User: The target is an HMA domain-containing protein from Actinomycetota, and the binder is a 77-residue minibinder.

Target sequence: MSETTATTTYRVDGMTCAHCVSAVTSELSALSGVDEVVVDLEAGSVTVAGTSSSDEAAIGAGVQEAGYTLVGRR

Starting design: MIIVRVRFFRNKNGRPMIRIEAEKFDENGNVIDRLMIYKRYPPPKDGSPQTFEVRFSDGTVVRFVVKPGVDAEFVFQ

A model of the two together, with the target as the first chain:
């Protein structure tokens, strides 16, 4: 039982619709070490939970594969 | 009004997942909050229903009961 799950929130440019969200979450949820992905469309943010949540290179690659751009860490 | 849609699927690595799409509407029918949650969901071996909770940015919380592998939709007034 884990006391704390590491989470990191990223800003994703161009993510403004439900189809965008589906594509991004599909790519990110398949990454090793990602247990949960929560998208807040209003904020344009993606919160990643898991051991790889801070691996910005992997997260950014998944976002780019979905057709969008990781613009930074919040 | 709040609509929650639940889907079960396996990701491309074969892991069982749950997708929870939650939308909150104002009284005019406009979407004022939308969350999409992808989470690992190994089904319970005995098939027991599980309770999930969704928290919107305004602090609103809804709870619903999910049967493993059974896609569902919940409406909250």

How does this design sit on the target?

Reply: Its third strand pairs with a target strand: binder M36, Y38 and R40 form backbone hydrogen bonds with target V39, V37 and D35. Binder K39 and R40 make salt bridges with target E36 and D35, while M36, Y38 and the loop bearing K12 and N13 meet a target helix. All structures and outcomes here are computed, not measured.

User: The first trial makes the binder changes R15F+M17Q+K39M. What happens?

Reply: Beforehand, R15 has no steady contact, M17 grazes target S29, and K39 pairs with target E36. The variant is predicted to bind far worse, so the start remains the incumbent, the best design so far. No reliable pose emerges. Losing the salt bridge may contribute, but the changes cannot be separated.

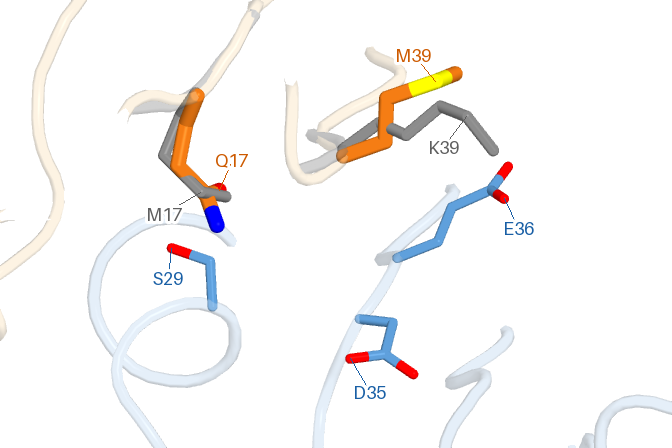
K39M and M17Q laid onto the earlier pose near target S29, D35 and E36, with old side chains gray, new ones orange and target residues blue. Each close-up shows one of several predicted models, with close polar atoms joined by dashes; some don't hold up in repeat predictions, and the text doesn't count them.

User: What about M36Y+P43K+V65E? Of these, only M36 touches the target, at V21.

Reply: Predicted binding is improved, making this the incumbent. Y36 meets target V21 and L41, and binder R34 gains a salt bridge with target E42. The added contacts may help, though K43 and E65 could matter without touching the target.

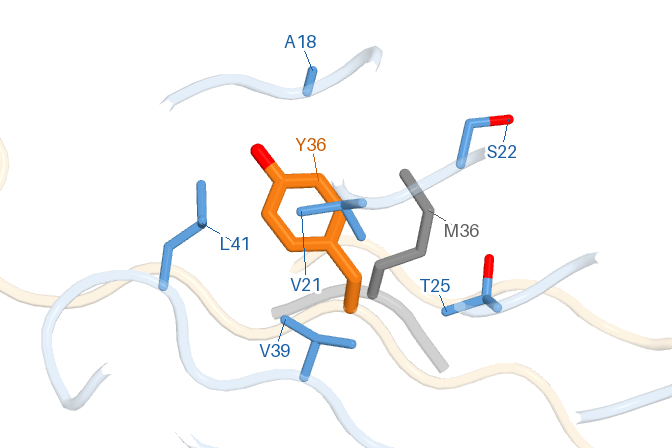
M36Y near target V21 and L41.

User: Next is L35A+I37M+R40F. L35 rests on target D40, I37 on target E36 and V38, and R40 bonds with target V34 and D35.

Reply: Predicted binding is greatly reduced, and the binder cannot be placed with confidence. Altering two packing residues while removing a positive charge plausibly undermines the paired strand.

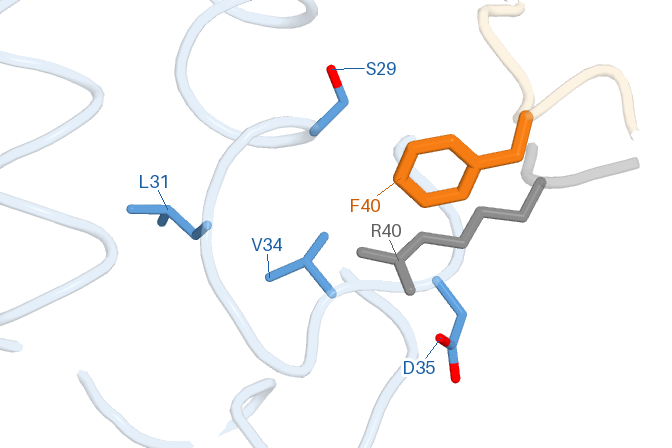
R40F near target V34 and D35.

User: And N13S+R34E+Y36Q? N13 hydrogen-bonds to the backbone of target A30, R34 pairs with target E42, and Y36 covers target V21 and L41.

Reply: This is predicted to bind far worse, again without a dependable pose. Glutamate could repel target E42, and polar glutamine may suit the hydrophobic patch poorly.

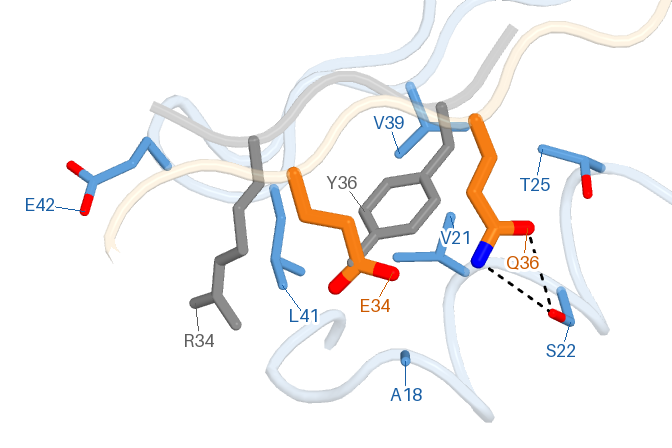
Y36Q and R34E near target V21, L41 and E42.

User: How does D33S+Y38M fare? D33 lies near target D40 and E42, and Y38 leans on target T25.

Reply: It is predicted to bind better, and both changes carry forward. S33 only brushes target E42, while M38 reaches target T25 and S29. Binder Y36 adds target A18, though K12 loses its salt bridge. Relief of repulsion between acids is a likely benefit, and flexible methionine may also fit the helix well.

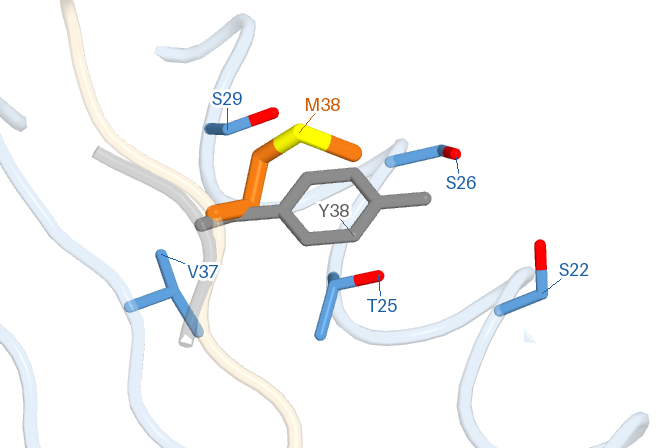
Y38M near target T25 and S29.

User: Consider R34N+I37V+M38L. R34 engages target L41 and E42, I37 target E36 and V38, and M38 target T25 and S29.

Reply: Predicted binding is reduced. V37 and L38 keep the same partners, and binder K12 regains its salt bridge, but N34 retains only backbone hydrogen bonds. The cost may lie in arginine's lost packing and charge, or in a subtler change of fit.

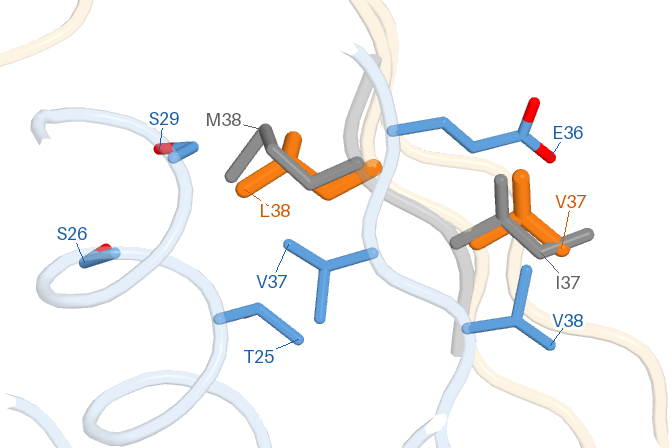
M38L and I37V near target T25, S29, E36 and V38.

User: What of F9V+Y36M+K43P? Y36 touches target A18, V21 and L41; the others have no lasting contact.

Reply: Predicted binding is improved, and this becomes the incumbent. The restored M36 lies along target V21, S22 and T25. Binder N11 gains a hydrogen bond to the backbone of target S29, and K12 again pairs with target E27. Since tyrosine at 36 was also part of an improvement, either the surroundings now favor methionine or changes away from the interface account for some of the gain.

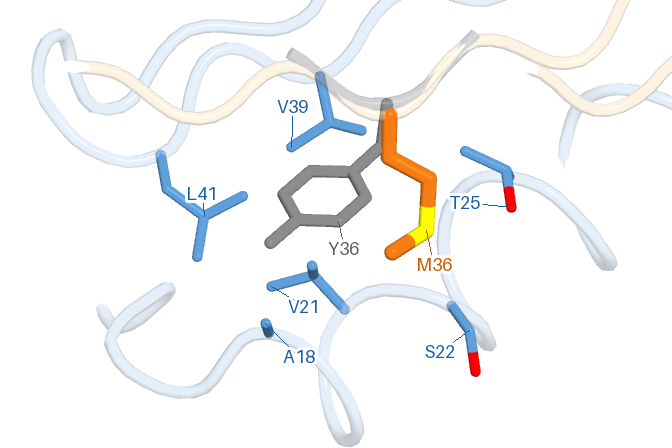
Y36M near target V21, S22 and T25.

User: Now M17T+R34W+M36I. M17 skims target S29, R34 pairs with target E42, and M36 spans target V21, S22 and T25.

Reply: The variant is predicted to bind worse. T17 makes no steady contact, W34 rests on target A18 and L41 without a salt bridge, and I36 packs only against target V21. Thinner helix coverage and the lost charge may both contribute.

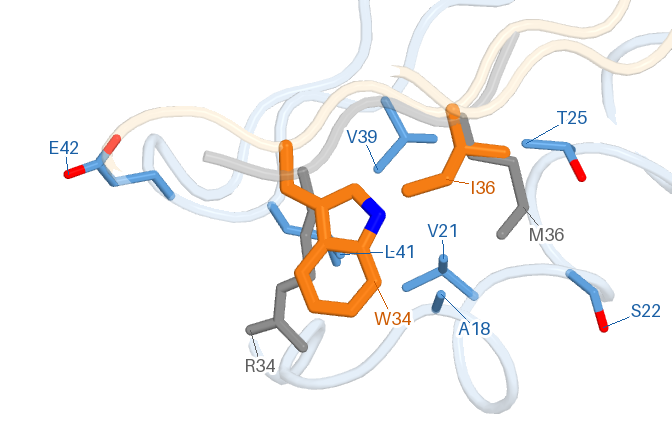
M36I and R34W near target A18, V21, L41 and E42.

User: And M36Y+I37N+R63E? M36 lines the target helix, I37 covers target E36 and V38, and R63 has no steady partner.

Reply: Here predicted binding is reduced. Y36 touches target A18 and V21 but gives up S22 and T25. N37 keeps its neighbors and hydrogen-bonds to target E36, yet a polar amide is probably a poorer cover for hydrophobic target V38.

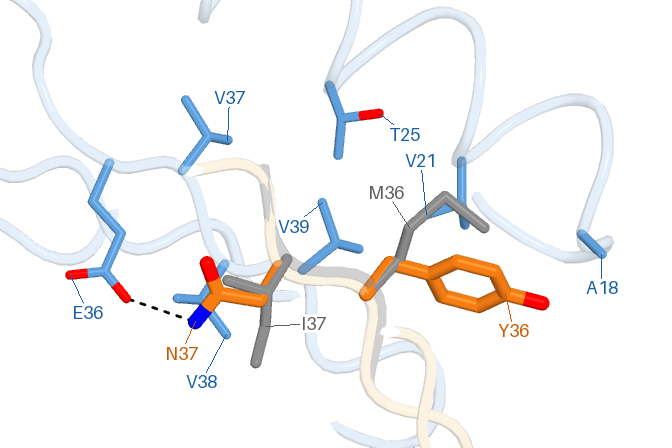
M36Y and I37N near target A18, V21, E36 and V38.

User: What does S33D+K39A do? S33 lightly contacts target D40 and E42, and K39 pairs with target E36.

Reply: It is predicted to bind worse. A39 still touches target E36 but cannot form a salt bridge. D33 puts negative charge back beside two target acids, and binder R34 loses its hold on target E42. Both changes seem to spoil the charge match.

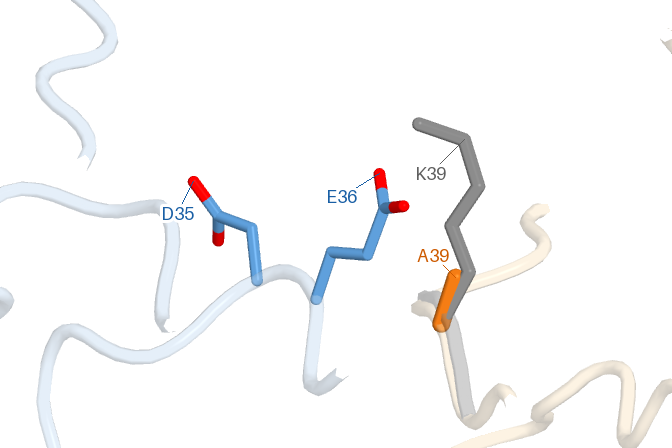
K39A near target D35 and E36.

User: Next comes R19A+R34K+R40I. R19 has no steady contact, while R34 and R40 pair with target E42 and D35.

Reply: Predicted binding is reduced. K34 and I40 preserve the backbone hydrogen bonds, but both salt bridges disappear, which is a likely cause. Lysine thus keeps arginine's charge without reproducing its contact. Binder M36 also loses target S22.

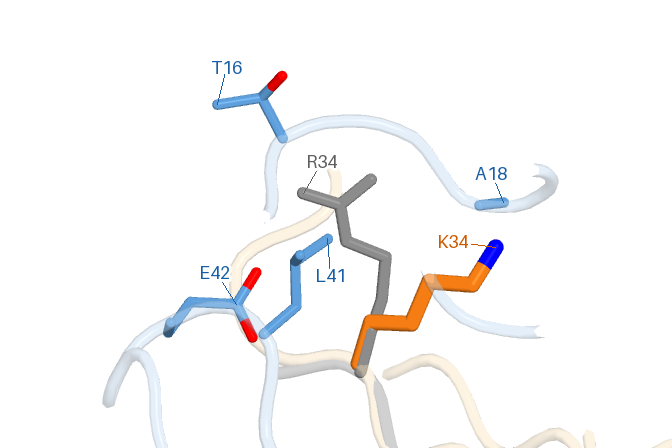
R34K near target L41 and E42.

User: How about S33R+K39L+S57K? Both serines graze target D40, S33 also grazes target E42, and K39 pairs with target E36.

Reply: This is predicted to bind far worse. L39 rests against target E36 with no charge to offer, and R33 and K57 make only glancing contacts. The missing salt bridge probably matters, but the contacts do not explain so large a drop.

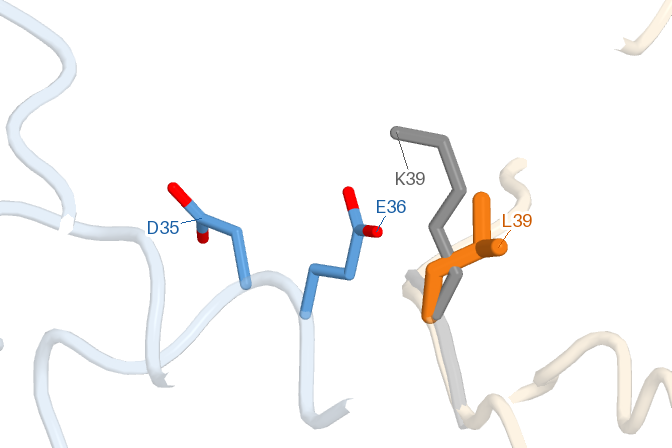
K39L near target D35 and E36.

User: And K12R+R19L+K39H? K12 meets target E27 and A30, R19 has no regular partner, and K39 pairs with target E36.

Reply: Predicted binding is reduced. R12 reproduces lysine's contacts, and L19 gains none. H39 touches target E36 without a salt bridge, as expected of a shorter, mostly neutral side chain, making it the likeliest cause.

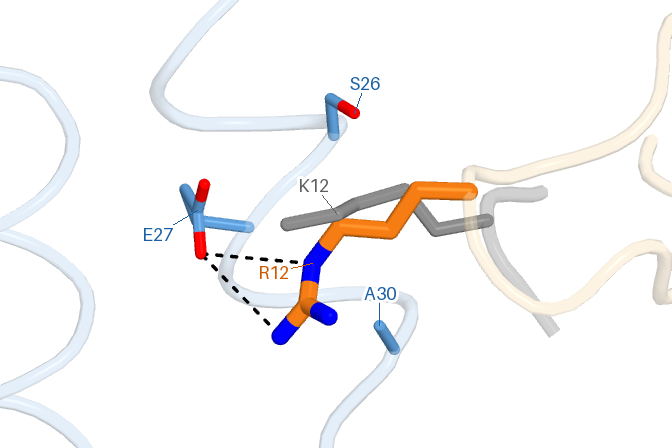
K12R near target E27 and A30.

User: What about M17L+K39H, where M17 brushes target S29 and K39 has that same salt bridge?

Reply: It too is predicted to bind worse. L17 still brushes target S29, and H39 again lacks the bridge. Binder R34 and M38 also lose packing against target E42 and S29. Though never isolated, the charge at position 39 appears useful.

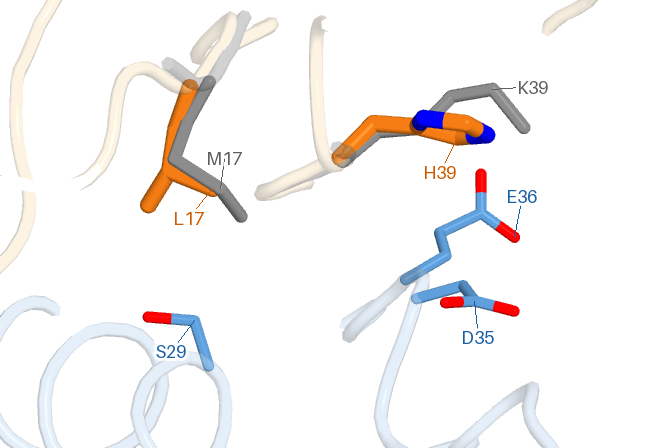
K39H and M17L near target S29, D35 and E36.

User: Take M36W+I37F. M36 lies on target V21, S22 and T25, and I37 on target E36 and V38.

Reply: Predicted binding is reduced. W36 keeps methionine's partners and adds target A18, but F37 holds only target V38, and binder M38 loses target S29. The bulky rings may disturb the fit of neighboring residues.

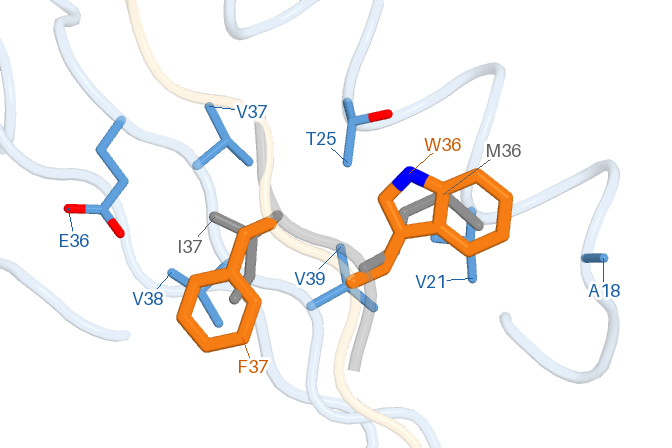
M36W and I37F near target A18, V21, T25 and V38.

User: What happens with K12E+S33R+L35V? K12 pairs with target E27, S33 skims target D40 and E42, and L35 rests on target D40.

Reply: The variant is predicted to bind worse. E12 loses the salt bridge, while V35 keeps its contact. R33 pairs with target E42 and binder S57 hydrogen-bonds to it, but binder R34 lets go. The new arginine seems merely to replace its neighbor, leaving the loss at position 12 uncompensated.

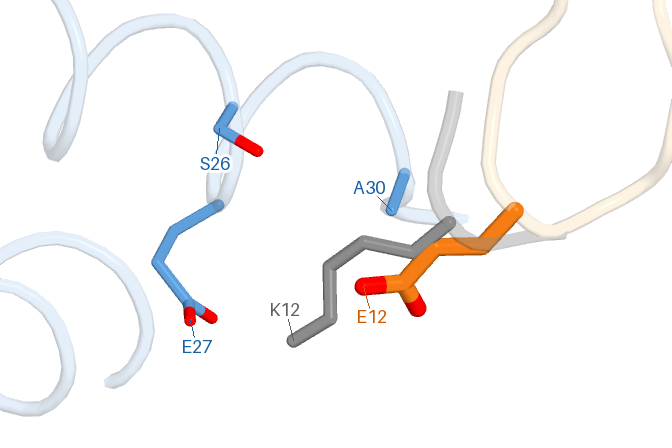
K12E near target E27 and A30.

User: And N11V+L35K+M36Y? N11 bonds to the backbone of target S29, L35 touches target D40, and M36 lines the target helix.

Reply: Predicted binding is reduced. V11 trades its hydrogen bond for packing against target A30, although binder R15 now bonds to target S29. K35 forms no salt bridge with target D40. Y36 meets target V21 and L41, and binder M38 loses target S29, so poorer helix packing may be responsible.

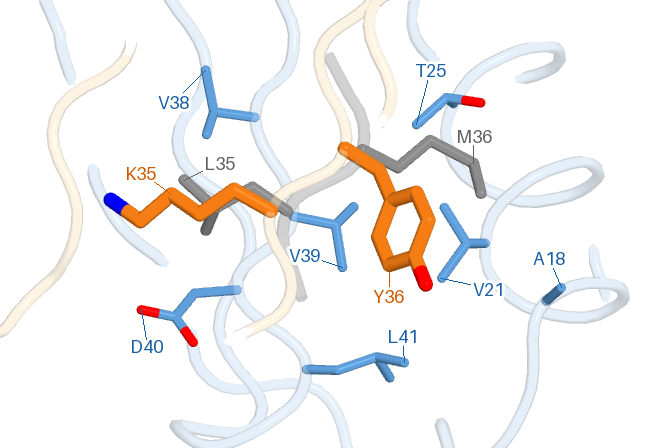
M36Y and L35K near target V21, D40 and L41.

User: How does R34T+M36I+M38F compare? R34 engages target L41 and E42, while the methionines cover target V21, S22, T25 and S29.

Reply: Predicted binding is essentially unchanged, and the incumbent stays. T34 keeps target L41 but loses E42, I36 shifts to target A18 and V39, and F38 holds target T25 and S29. Neither R34 nor M36 is therefore indispensable. Phenylalanine might offset losses, but its effect is not isolated.

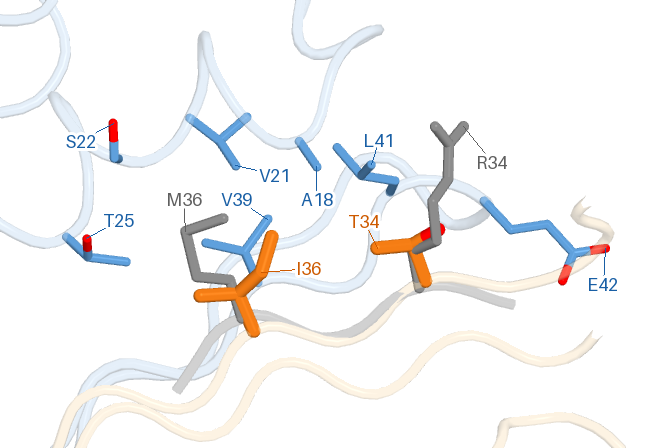
M36I and R34T near target A18, V39, L41 and E42.

User: What about M36A+M38E+R40E? The methionines lie against the target helix, and R40 pairs with target D35.

Reply: This is predicted to bind worse. A36 packs only against target V21, E38 keeps its partners and hydrogen-bonds to target S29, and E40 faces the like charge of target D35. The backbone pairing survives, which suggests that repulsion and lost packing are the cost.

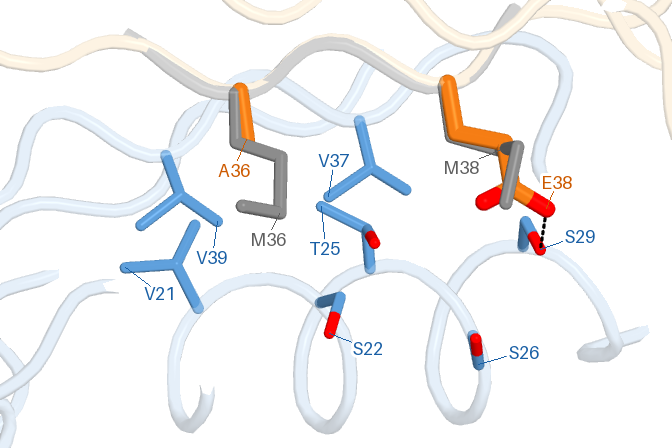
M36A and M38E near target V21, T25 and S29.

User: Which design is best overall?

Reply: The incumbent from the seventh trial, which is predicted to bind far better than the start. Its net changes are F9V+D33S+Y38M+V65E, since positions 36 and 43 return to their starting residues.

Final design: MIIVRVRFVRNKNGRPMIRIEAEKFDENGNVISRLMIMKRYPPPKDGSPQTFEVRFSDGTVVRFEVKPGVDAEFVFQ

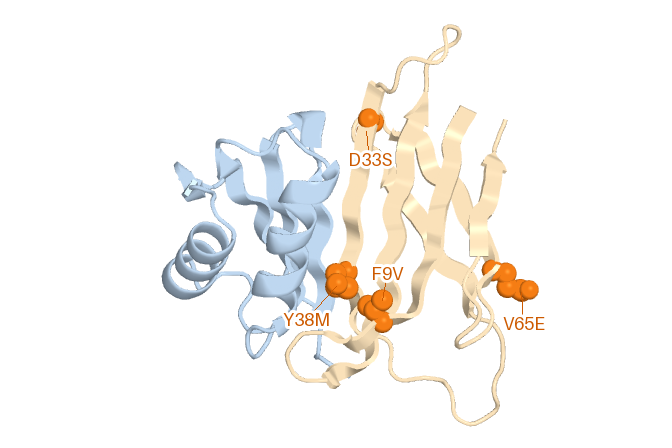
The whole final complex, with the target pale blue, the binder pale orange and side chains that differ from the start as orange spheres.

User: What does this target want from a binder?

Reply: Every trial combines changes, so preferences at single positions are inferences. The predictions favor a strand whose backbone, at binder positions 34, 36, 38 and 40, pairs with target L41, V39, V37 and D35.

They favor hydrophobic side chains in the middle: L35 and I37 over the target strand, and flexible methionines at 36 and 38 against the target helix. Isoleucine at 36 with phenylalanine at 38 is tolerated alongside T34.

Around that core they favor well-placed positive charges, with binder K12, K39, R40 and the more replaceable R34 facing target E27, E36, D35 and E42. A small neutral residue suits binder position 33, and N11 and N13 supply hydrogen bonds to the target backbone.

The predictions disfavor acids at binder positions 12, 33, 34 and 40, removing the charge at 39, and bulky rings at both 36 and 37. Extra positive charge at 33 or 35 brings no predicted gain in the combinations tried.